# Mutating a nanobody against a Methylobacterium acetyltransferase

The target is a GNAT family N-acetyltransferase from Methylobacterium.

Target sequence (possibly one domain of the protein): MSGPAPRITRNRSDAEEIAQHLAACSASFVPPLETRVGIADYSEKLARRAERFEAWEADRLVGLVAIYCPENGGDAFVSNVSTVPDRARRGIAQSLLAEALAHARQRARTMSLQVNRRAPALALYRRLGFEAVSEDGDTLTLRLPFVERSEVAPRPSASSERPNPS

Starting nanobody, numbered sequentially along the chain: QVQLVESGGGLVQAGGSLRLSCGASGTTYAIDSMGWYRQASGKQRELVASIRDDDRTNYADSVKGRFTISRDNAKNTVYLQMNSLKPEDTAVYYCKAKLLNFAGVFDYWGQGTQVTVSS

The two are predicted to dock like this:
């Protein structure tokens, strides 16, 4: 059932590889991705502007996390989290997202994303420490602070924080 | 979430000029494009000008050659330079930002700034 671990890269994917990956993932999104965005245009923008965390089996892009991350203490934003359906539920998205969180934690105050309240991945985001901060229709905005909620408050004694994976 | 604040509207005589500004805050690194729309009393809101994150621009035919959209180096502020203003340019001008992500397309709007061009 489980094969060898996929090869992980940064910023190696091009727009065509991303588009093929997203087309294969489109029906797994809630709602389907192609009903919400033009995949070719979205893929071109991700290739040009996003920090990308990729998982490959041979030449096939099987997992993609894409984020926008400032360098100087601003807010990072997750643009895309996807795994091809035939490799779903194998921890690929979680591994890539952990890499993206480690990257952003060094550069930003928070990370946020938008997700449909019915998307299966909502449980993963909550386990990673993302919390809903607003909603608009079926879309939730989730946020994970990297800095203490208050600069003047001591760290809470709760041990539910999600550390960077090692 | 993106918040937009417009400024620079006002009253001006025909033939005059105004410069509108729109400052963006929030998750601004995710913005795909920004632009200006206007709505005259009793009319539908219409595109005036837009600028993509790669600096490509688009203009309504009615403003070409008179209006210029631009972005400062921070890319969190866009401007609309409006020259040779006409009474028909009178409208509320709204800033819009578009954000794309895997959950969809999200539009964010400012509250608008009034431009009045007197004859």
């Amino acid at each position: 059932m489980s094969g060898p671990a996929p090869r992980i890269t940064r910023n190696r994917s091009d727009a065509e590889e991303i588009a093929q990956h997203l087309a294969a993932c489109s029906a797994s999104f809630v709602p389907p991705l192609e009903t919400r965005v033009g995949i070719a245009d979205y893929s071109e923008k991700l290739a040009r502007r996003a920090e990308r965390f990729e998982a490959w089996e041979a030449d096939r892009l099987v997992g993609l996390v894409a984020i926008y991350c400032p360098e100087n203490g601003g807010d990072a934003f997750v643009s895309n989290v996807s795994t091809v359906p035939d490799r779903a539920r194998r921890g690929i998205a979680q591994s890539l997202l952990a890499e993206a969180l480690a990257h952003a934690r060094q550069r930003a105050r928070t990370m946020s994303l938008q997700v449909n309240r019915r998307a299966p991945a909502l449980a993963l985001y909550r386990r990673l420490g993302f919390e809903a901060v607003s909603e608009d229709g079926d879309t939730l905005t989730l946020r994970l602070p990297f800095v203490e909620r208050s600069e003047v408050a001591p760290r809470p004694s709760a041990s539910s924080e999600r550390p960077n994976p090692s | 979430q993106v918040q937009l604040v417009e400024s620079g509207g006002g009253l001006v005589q025909a033939g005059g000029s105004l410069r509108l500004s729109c400052g963006a805050s929030g998750t601004t690194y995710a913005i795909d494009s920004m632009g200006w729309y206007r709505q005259a009393s009793g009319k539908q809101r219409e595109l005036v000008a837009s600028i993509r994150d790669d600096d490509r621009t688009n203009y309504a035919d009615s403003v070409k050659g008179r209006f210029t959209i631009s972005r400062d180096n921070a890319k969190n502020t866009v401007y609309l330079q409006m020259n040779s203003l006409k009474p028909e340019d009178t409208a509320v001008y709204y800033c819009k930002a578009k954000l794309l992500n895997f959950a969809g397309v999200f539009d964010y709007w400012g509250q608008g700034t009034q431009v009045t061009v007197s004859s």

All structures and binding changes here were predicted by computer, not measured in the lab.

## Trial 1: Phe102→His and Phe106→Ile

This CDR3 pair is worth a look, because it was predicted to impair binding. His102 kept the phenylalanine's packing against target Phe29, Ser79, Asn80 and Val81, and added hydrogen bonds to the target backbone at Val81 and Gln114. The smaller Ile106 still reached target Gln114 but lost Thr139, while binder Ala30 and Ala103 lost contact with target Tyr68 and Arg36, respectively. Those losses may have outweighed the new bonds. The starting design remained the baseline.

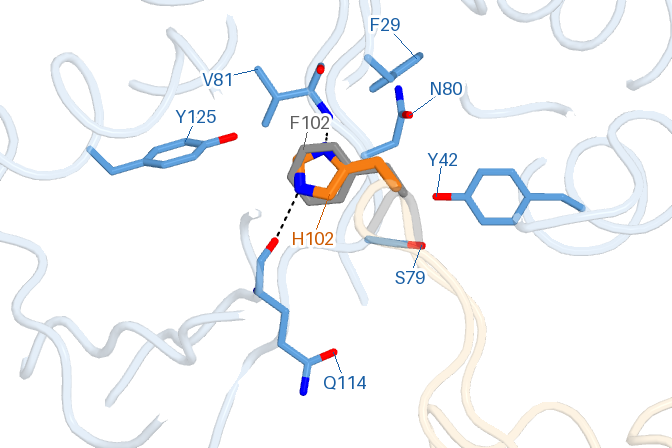
Phe102→His near target Phe29, Ser79, Val81 and Gln114, with the old side chain gray, the new one orange and target residues blue. These views use one predicted model apiece and draw its polar contacts as dashes; the description keeps to bonds found in a majority of the models.

## Trial 2: Ile31→Thr and Phe106→Leu

Carrying Ile31→Thr and Phe106→Leu, the modelled complex appeared far less stable than the baseline. Ile31, in CDR1, had hydrogen-bonded to target Lys45 through its backbone, and Phe106 had rested against target Gln114 and Thr139. The variant could not be placed reliably, so there were no new contacts to explain the drop.

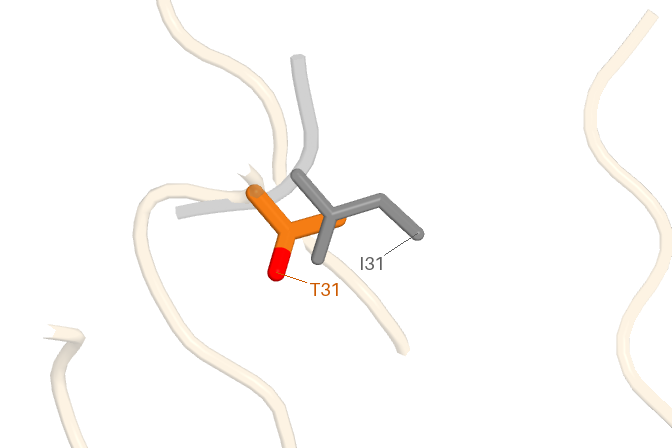
Ile31→Thr, with no target residue close enough to be drawn.

## Trial 3: Asn101→Tyr and Phe106→Asp

The Tyr101/Asp106 form of the binder was predicted to grip the target far less tightly. Asn101 had fitted against Phe77 and Ser79 on the target's sheet and hydrogen-bonded to its Gln114. Tyrosine may be too large there, and aspartate put a charge where a ring had packed. Both explanations are tentative, since no dependable binding pose emerged.

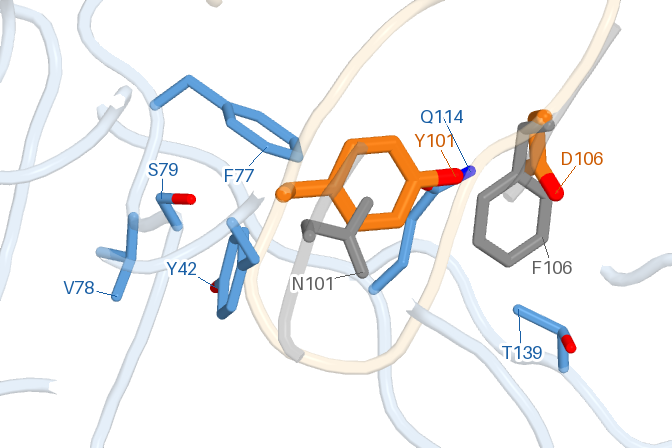
Asn101→Tyr and Phe106→Asp laid onto the earlier pose, near target Phe77, Ser79, Gln114 and Thr139.

## Trial 4: Ala30→Ile and Leu100→Phe

Under Ala30→Ile and Leu100→Phe, predicted binding was severely impaired. Ala30 had sat against target Tyr68 and Phe77, and Leu100 against target Tyr42. Both mutations added bulk where side chains already touched the target, so crowding is plausible, but the variant's position was too uncertain to check.

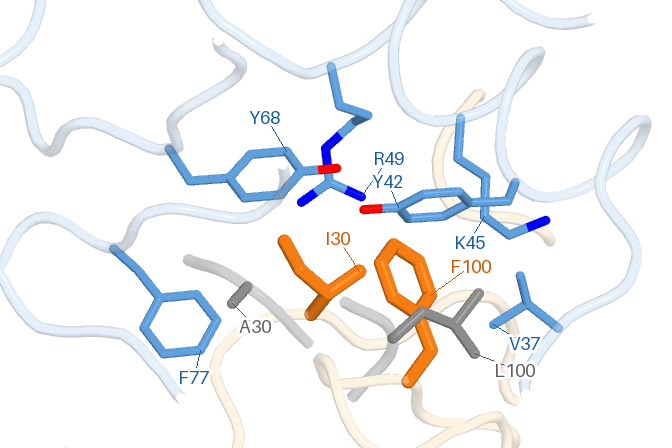
Ala30→Ile and Leu100→Phe near target Val37, Tyr42, Tyr68 and Phe77.

## Trial 5: Leu100→Ile

Leu100→Ile deserves a look, because it was predicted to improve binding. Isoleucine kept the contact with target Tyr42 and also reached Val37. It is the same size as leucine but branches nearer the backbone, which apparently suited this hydrophobic patch. Although binder Tyr29 lost its backbone hydrogen bond to target Arg49, this variant became the baseline.

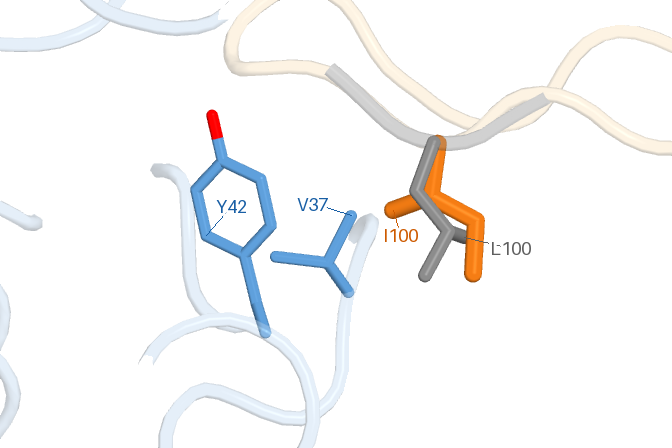
Leu100→Ile beside target Val37 and Tyr42.

## Trial 6: Tyr29→Ser and Phe102→Ser

With Tyr29→Ser and Phe102→Ser, the modelled complex appeared more stable than the baseline. In CDR1, Ser29 gave up the tyrosine's packing on target Pro70, but restored the backbone bond to Arg49 and hydrogen-bonded to the backbone of target Asp75.

Ser102 packed less widely than phenylalanine, retaining target Phe29 and Asn80. It kept the backbone bonds to target Tyr42 and Ser79, and its hydroxyl added another to the Ser79 backbone. Small polar side chains seemed to suit these exposed backbone groups, though neither mutation can take the credit alone. Both were carried forward.

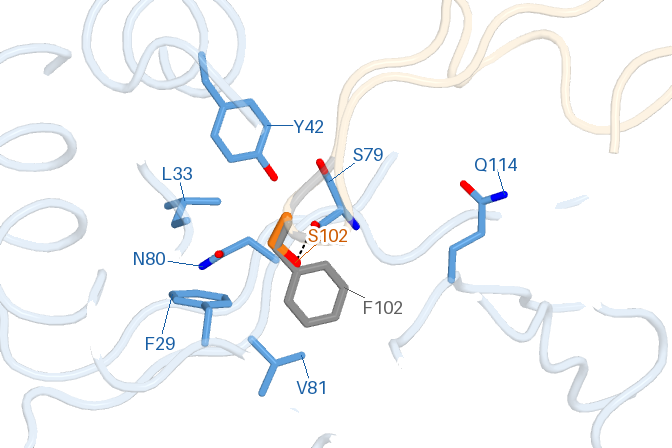
Phe102→Ser among target Phe29, Tyr42, Ser79 and Asn80.

## Trial 7: Asp53→Arg and Gly104→Ser

The Arg53/Ser104 binder was predicted to hold the target much less tightly. Asp53, in CDR2, had formed salt bridges with Arg48 and Arg49 on a target helix. Arg53 instead brought positive charge close to target Lys45 and Arg49, and the pose shifted. Position 104 only grazed the target before and after, making repulsion the likelier cause.

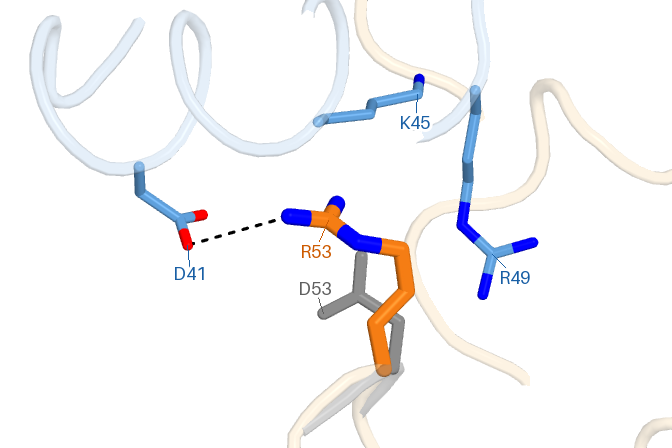
Asp53→Arg near target Asp41, Lys45 and Arg49, with the old binder laid onto the new pose.

## Trial 8: Gly26→Met and Asp53→Tyr

Predicted binding under Gly26→Met and Asp53→Tyr was improved. Gly26, in CDR1, had hardly brushed target Asp75, whereas methionine reached target Phe77. Tyr53 traded the salt bridges for packing against target Lys45 and Arg49, whose long side chains offer a good surface for an aromatic ring.

Binder Asp54 took over the salt bridge to target Arg48, perhaps making Asp53 dispensable. Binder Ala30 and Leu99 also gained contacts with target Tyr68 and Phe77, respectively, while Ser29 lost its bond to target Asp75. The pair joined the baseline.

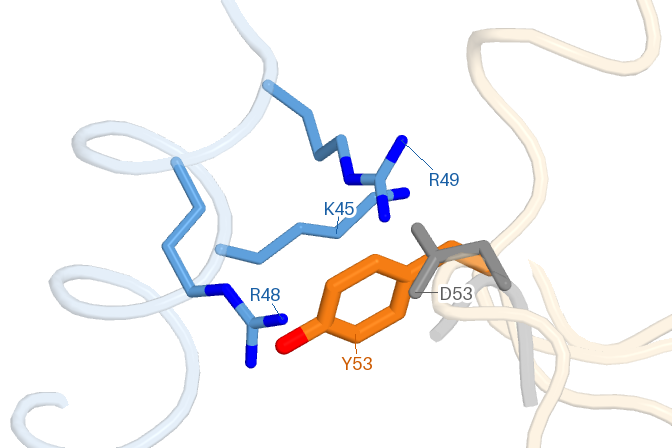
Asp53→Tyr beside target Lys45, Arg48 and Arg49.

## Trial 9: Met26→Val

Met26→Val is worth examining, because it was predicted to weaken binding. Valine still touched target Phe77, and binder Ser29 even gained contacts with target Lys45 and Tyr68, so the contacts don't explain the result. Methionine's longer, more flexible side chain may simply fit the ring better. Met26 stayed.

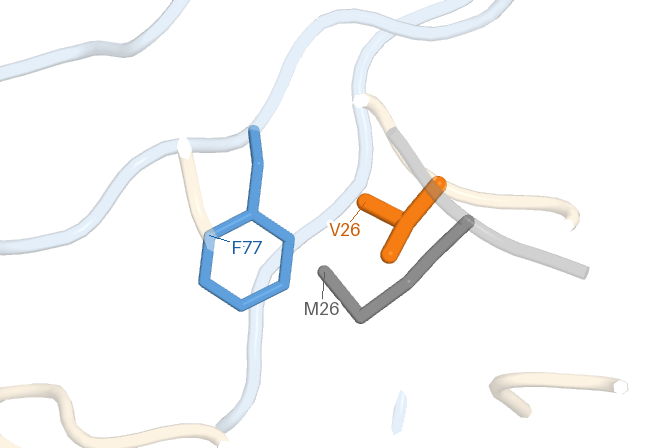
Met26→Val beside target Phe77.

## Trial 10: Arg56→Ile

Carrying Arg56→Ile, the modelled complex appeared about as stable as the baseline. Neither side chain at this CDR2 position made lasting contact with the target, which probably explains why removing the charge mattered so little. Arg56 was retained.

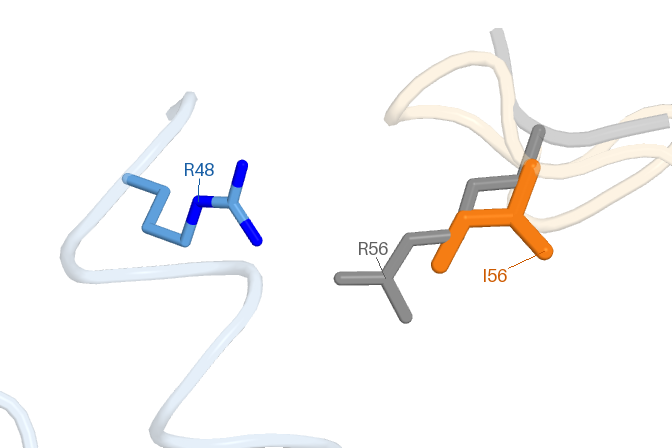
Arg56→Ile with target Arg48.

## Trial 11: Ser102→Trp

The Ser102→Trp form was predicted to grip the target far less tightly. Tryptophan kept the backbone bonds and added packing on target Leu33, but lost the hydroxyl's bond to target Ser79. Binder Ile100 also came away from target Tyr42. Phenylalanine had been accommodated here earlier, so the site can take a ring, but this larger one may have displaced the loop.

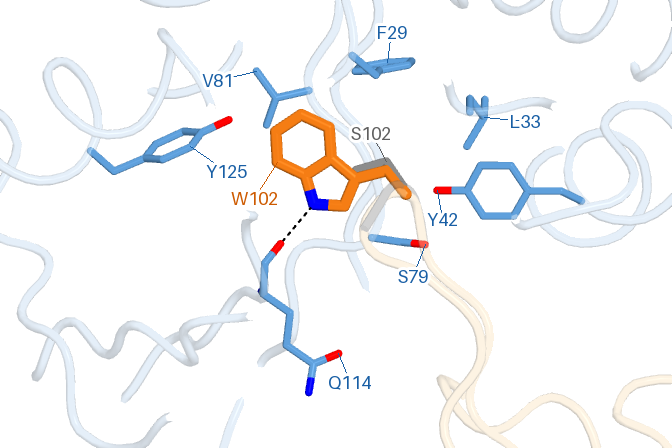
Ser102→Trp among target Phe29, Leu33, Tyr42 and Ser79.

## Trial 12: Ser29→Tyr

Under the reversion Ser29→Tyr, predicted binding was greatly impaired, and no reliable pose was found. By now Ser29 only skimmed target Lys45, Tyr68, Cys69 and Glu71, so its own contacts explain little. Tyrosine had been tolerated in the starting design, suggesting that the intervening mutations left CDR1 without room for it.

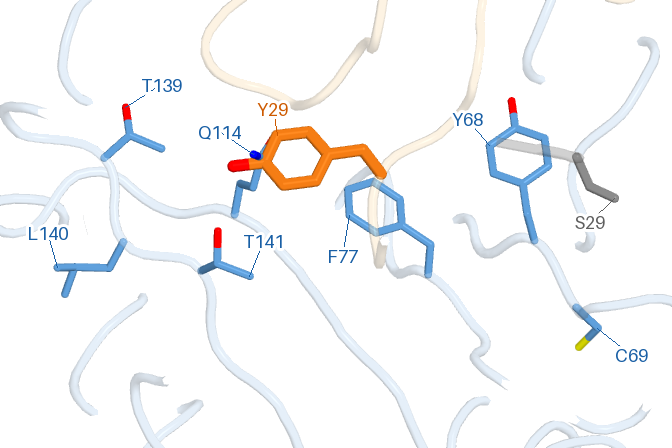
Ser29→Tyr laid onto the earlier pose, near target Tyr68, Cys69 and Phe77.

## Trial 13: Tyr53→Arg and Arg56→Glu

This CDR2 pair merits a look, because it was predicted to impair binding sharply. Arg53 kept contact with target Lys45 but lost Arg49, while Glu56 found no stable partner. Binder Asp54 lost its salt bridge to target Arg48, and Ile100 its packing on target Tyr42. As in trial 7, arginine facing a positive helix was the main suspect, though it was never tested alone.

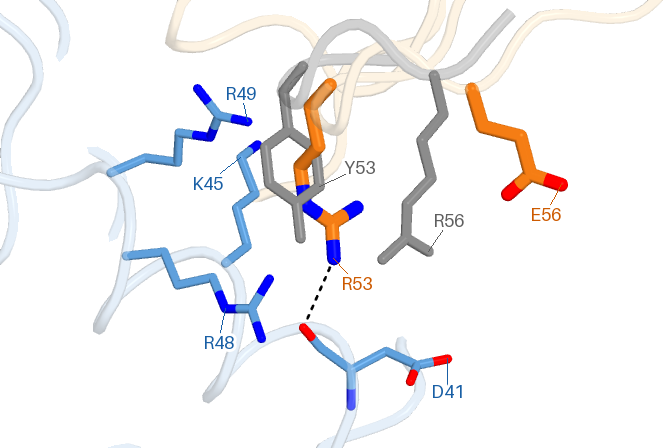
Tyr53→Arg and Arg56→Glu near target Lys45, Arg48 and Arg49.

## Trial 14: Ser102→Ala and Ala103→Phe

With Ser102→Ala and Ala103→Phe, the modelled complex appeared much less stable than the baseline. Ala102 kept its backbone bonds but had no hydroxyl to offer target Ser79. Phe103 packed on target Val115 where alanine had touched Gln114, and both new residues made backbone bonds to target Arg36. Meanwhile, binder Ala30 left target Phe77 and Ile100 left target Tyr42. The changes at the CDR3 tip may have unsettled the packing elsewhere.

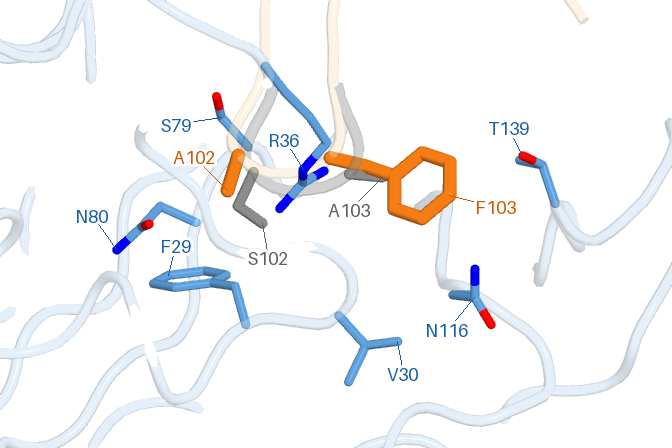
Ser102→Ala and Ala103→Phe near target Phe29, Arg36, Ser79 and Asn80.

## Trial 15: Ala30→Met and Asn101→Leu

The Met30/Leu101 binder was predicted to hold the target far more weakly. Met30 preserved alanine's contacts with target Lys45, Tyr68 and Phe77. Leu101 kept only target Ser79, losing Phe77 and the hydrogen bond to Gln114. Binder Asp54 and Ile100 also lost target Arg48 and Tyr42, respectively. Leucine is roughly asparagine's shape, so the missing amide is a plausible cause, although Met30 may have contributed.

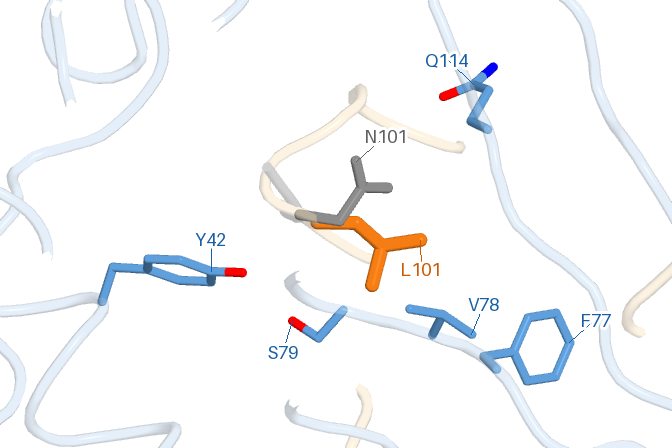
Asn101→Leu near target Phe77, Ser79 and Gln114.

## Trial 16: Ala30→Leu and Asn101→Tyr

Predicted binding under Ala30→Leu and Asn101→Tyr was badly impaired. The pose shifted, and Tyr101 lay against target Tyr68 and Ser79 without bonding to Gln114. Binder Leu30, Leu99 and Tyr101 all lacked the earlier contacts with target Phe77, and binder Tyr108 lost its own bond to target Gln114. The added bulk probably kept the loops from seating against the sheet.

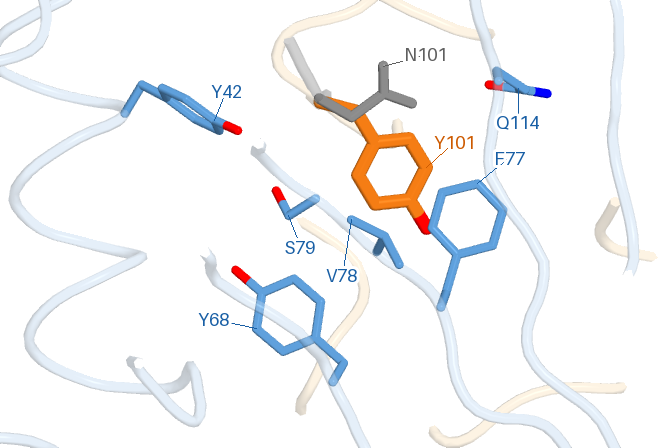
Asn101→Tyr near target Tyr68, Phe77, Ser79 and Gln114.

## Trial 17: Tyr53→Phe and Gly104→Ala

Tyr53→Phe with Gly104→Ala is worth a look, because the pair was predicted to weaken binding. Phe53 packed on target Glu44, Lys45 and Arg48, meeting Arg49 through a backbone bond instead of packing. Ala104, like glycine, scarcely met the target. Binder Arg52 gained a salt bridge to target Asp41, but binder Ala30, Asp54 and Ile100 lost target Phe77, Arg48 and Tyr42, respectively. Either the missing hydroxyl or a stiffer CDR3 could have been responsible, and the baseline stood.

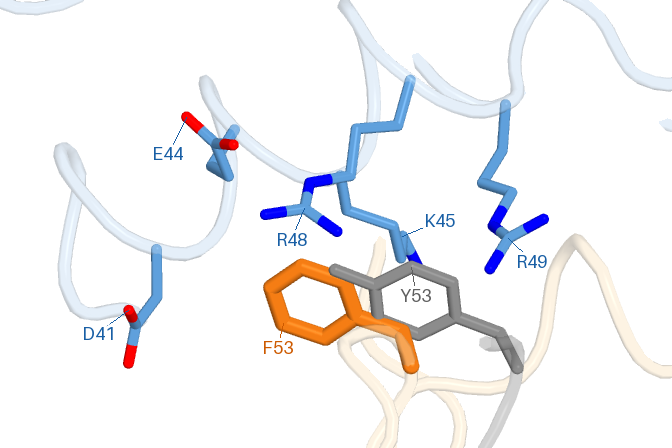
Tyr53→Phe near target Glu44, Lys45, Arg48 and Arg49.

## The resulting design

The best design came from trial 8 and carried Gly26→Met, Tyr29→Ser, Asp53→Tyr, Leu100→Ile and Phe102→Ser. It was predicted to bind far better than the starting nanobody, with a confidently modelled interface.

Final sequence: QVQLVESGGGLVQAGGSLRLSCGASMTTSAIDSMGWYRQASGKQRELVASIRYDDRTNYADSVKGRFTISRDNAKNTVYLQMNSLKPEDTAVYYCKAKLINSAGVFDYWGQGTQVTVSS

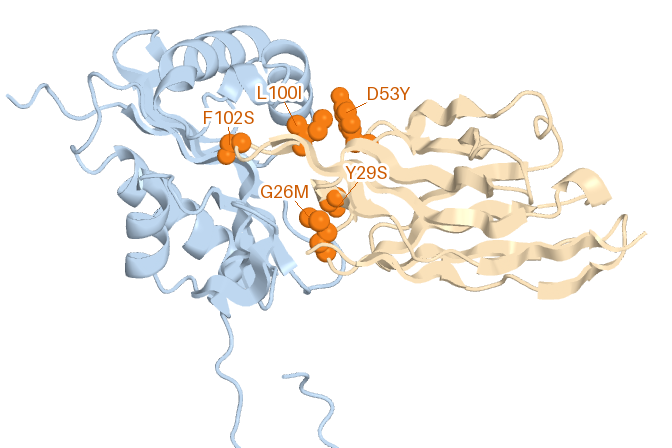
The whole final complex, with the target pale blue, the binder pale orange and side chains that differ from the start as orange spheres.

## What this target wants from a binder

In CDR3, the predictions favor isoleucine at 100 against target Val37 and Tyr42, and a small hydrogen-bonding serine at 102 beside target Ser79. They also favor keeping Asn101, which bonds to target Gln114, and Phe106, which packs on target Thr139. Every replacement at 101 or 106 fared worse, though always alongside another mutation.

Around target Phe77, they favor hydrophobic packing from binder Met26, Ala30 and Leu99, with position 30 kept small and serine nearby at 29. Against the positive helix bearing target Lys45, Arg48 and Arg49, they favor tyrosine at binder position 53, with Asp54 supplying the salt bridge.

The predictions argue against arginine at 53, tryptophan at 102, valine in place of Met26 and restoring Tyr29 in the finished design. They also caution against buying new contacts at the expense of established ones, since binder Ile100's packing on target Tyr42 repeatedly disappeared in variants predicted to bind more weakly.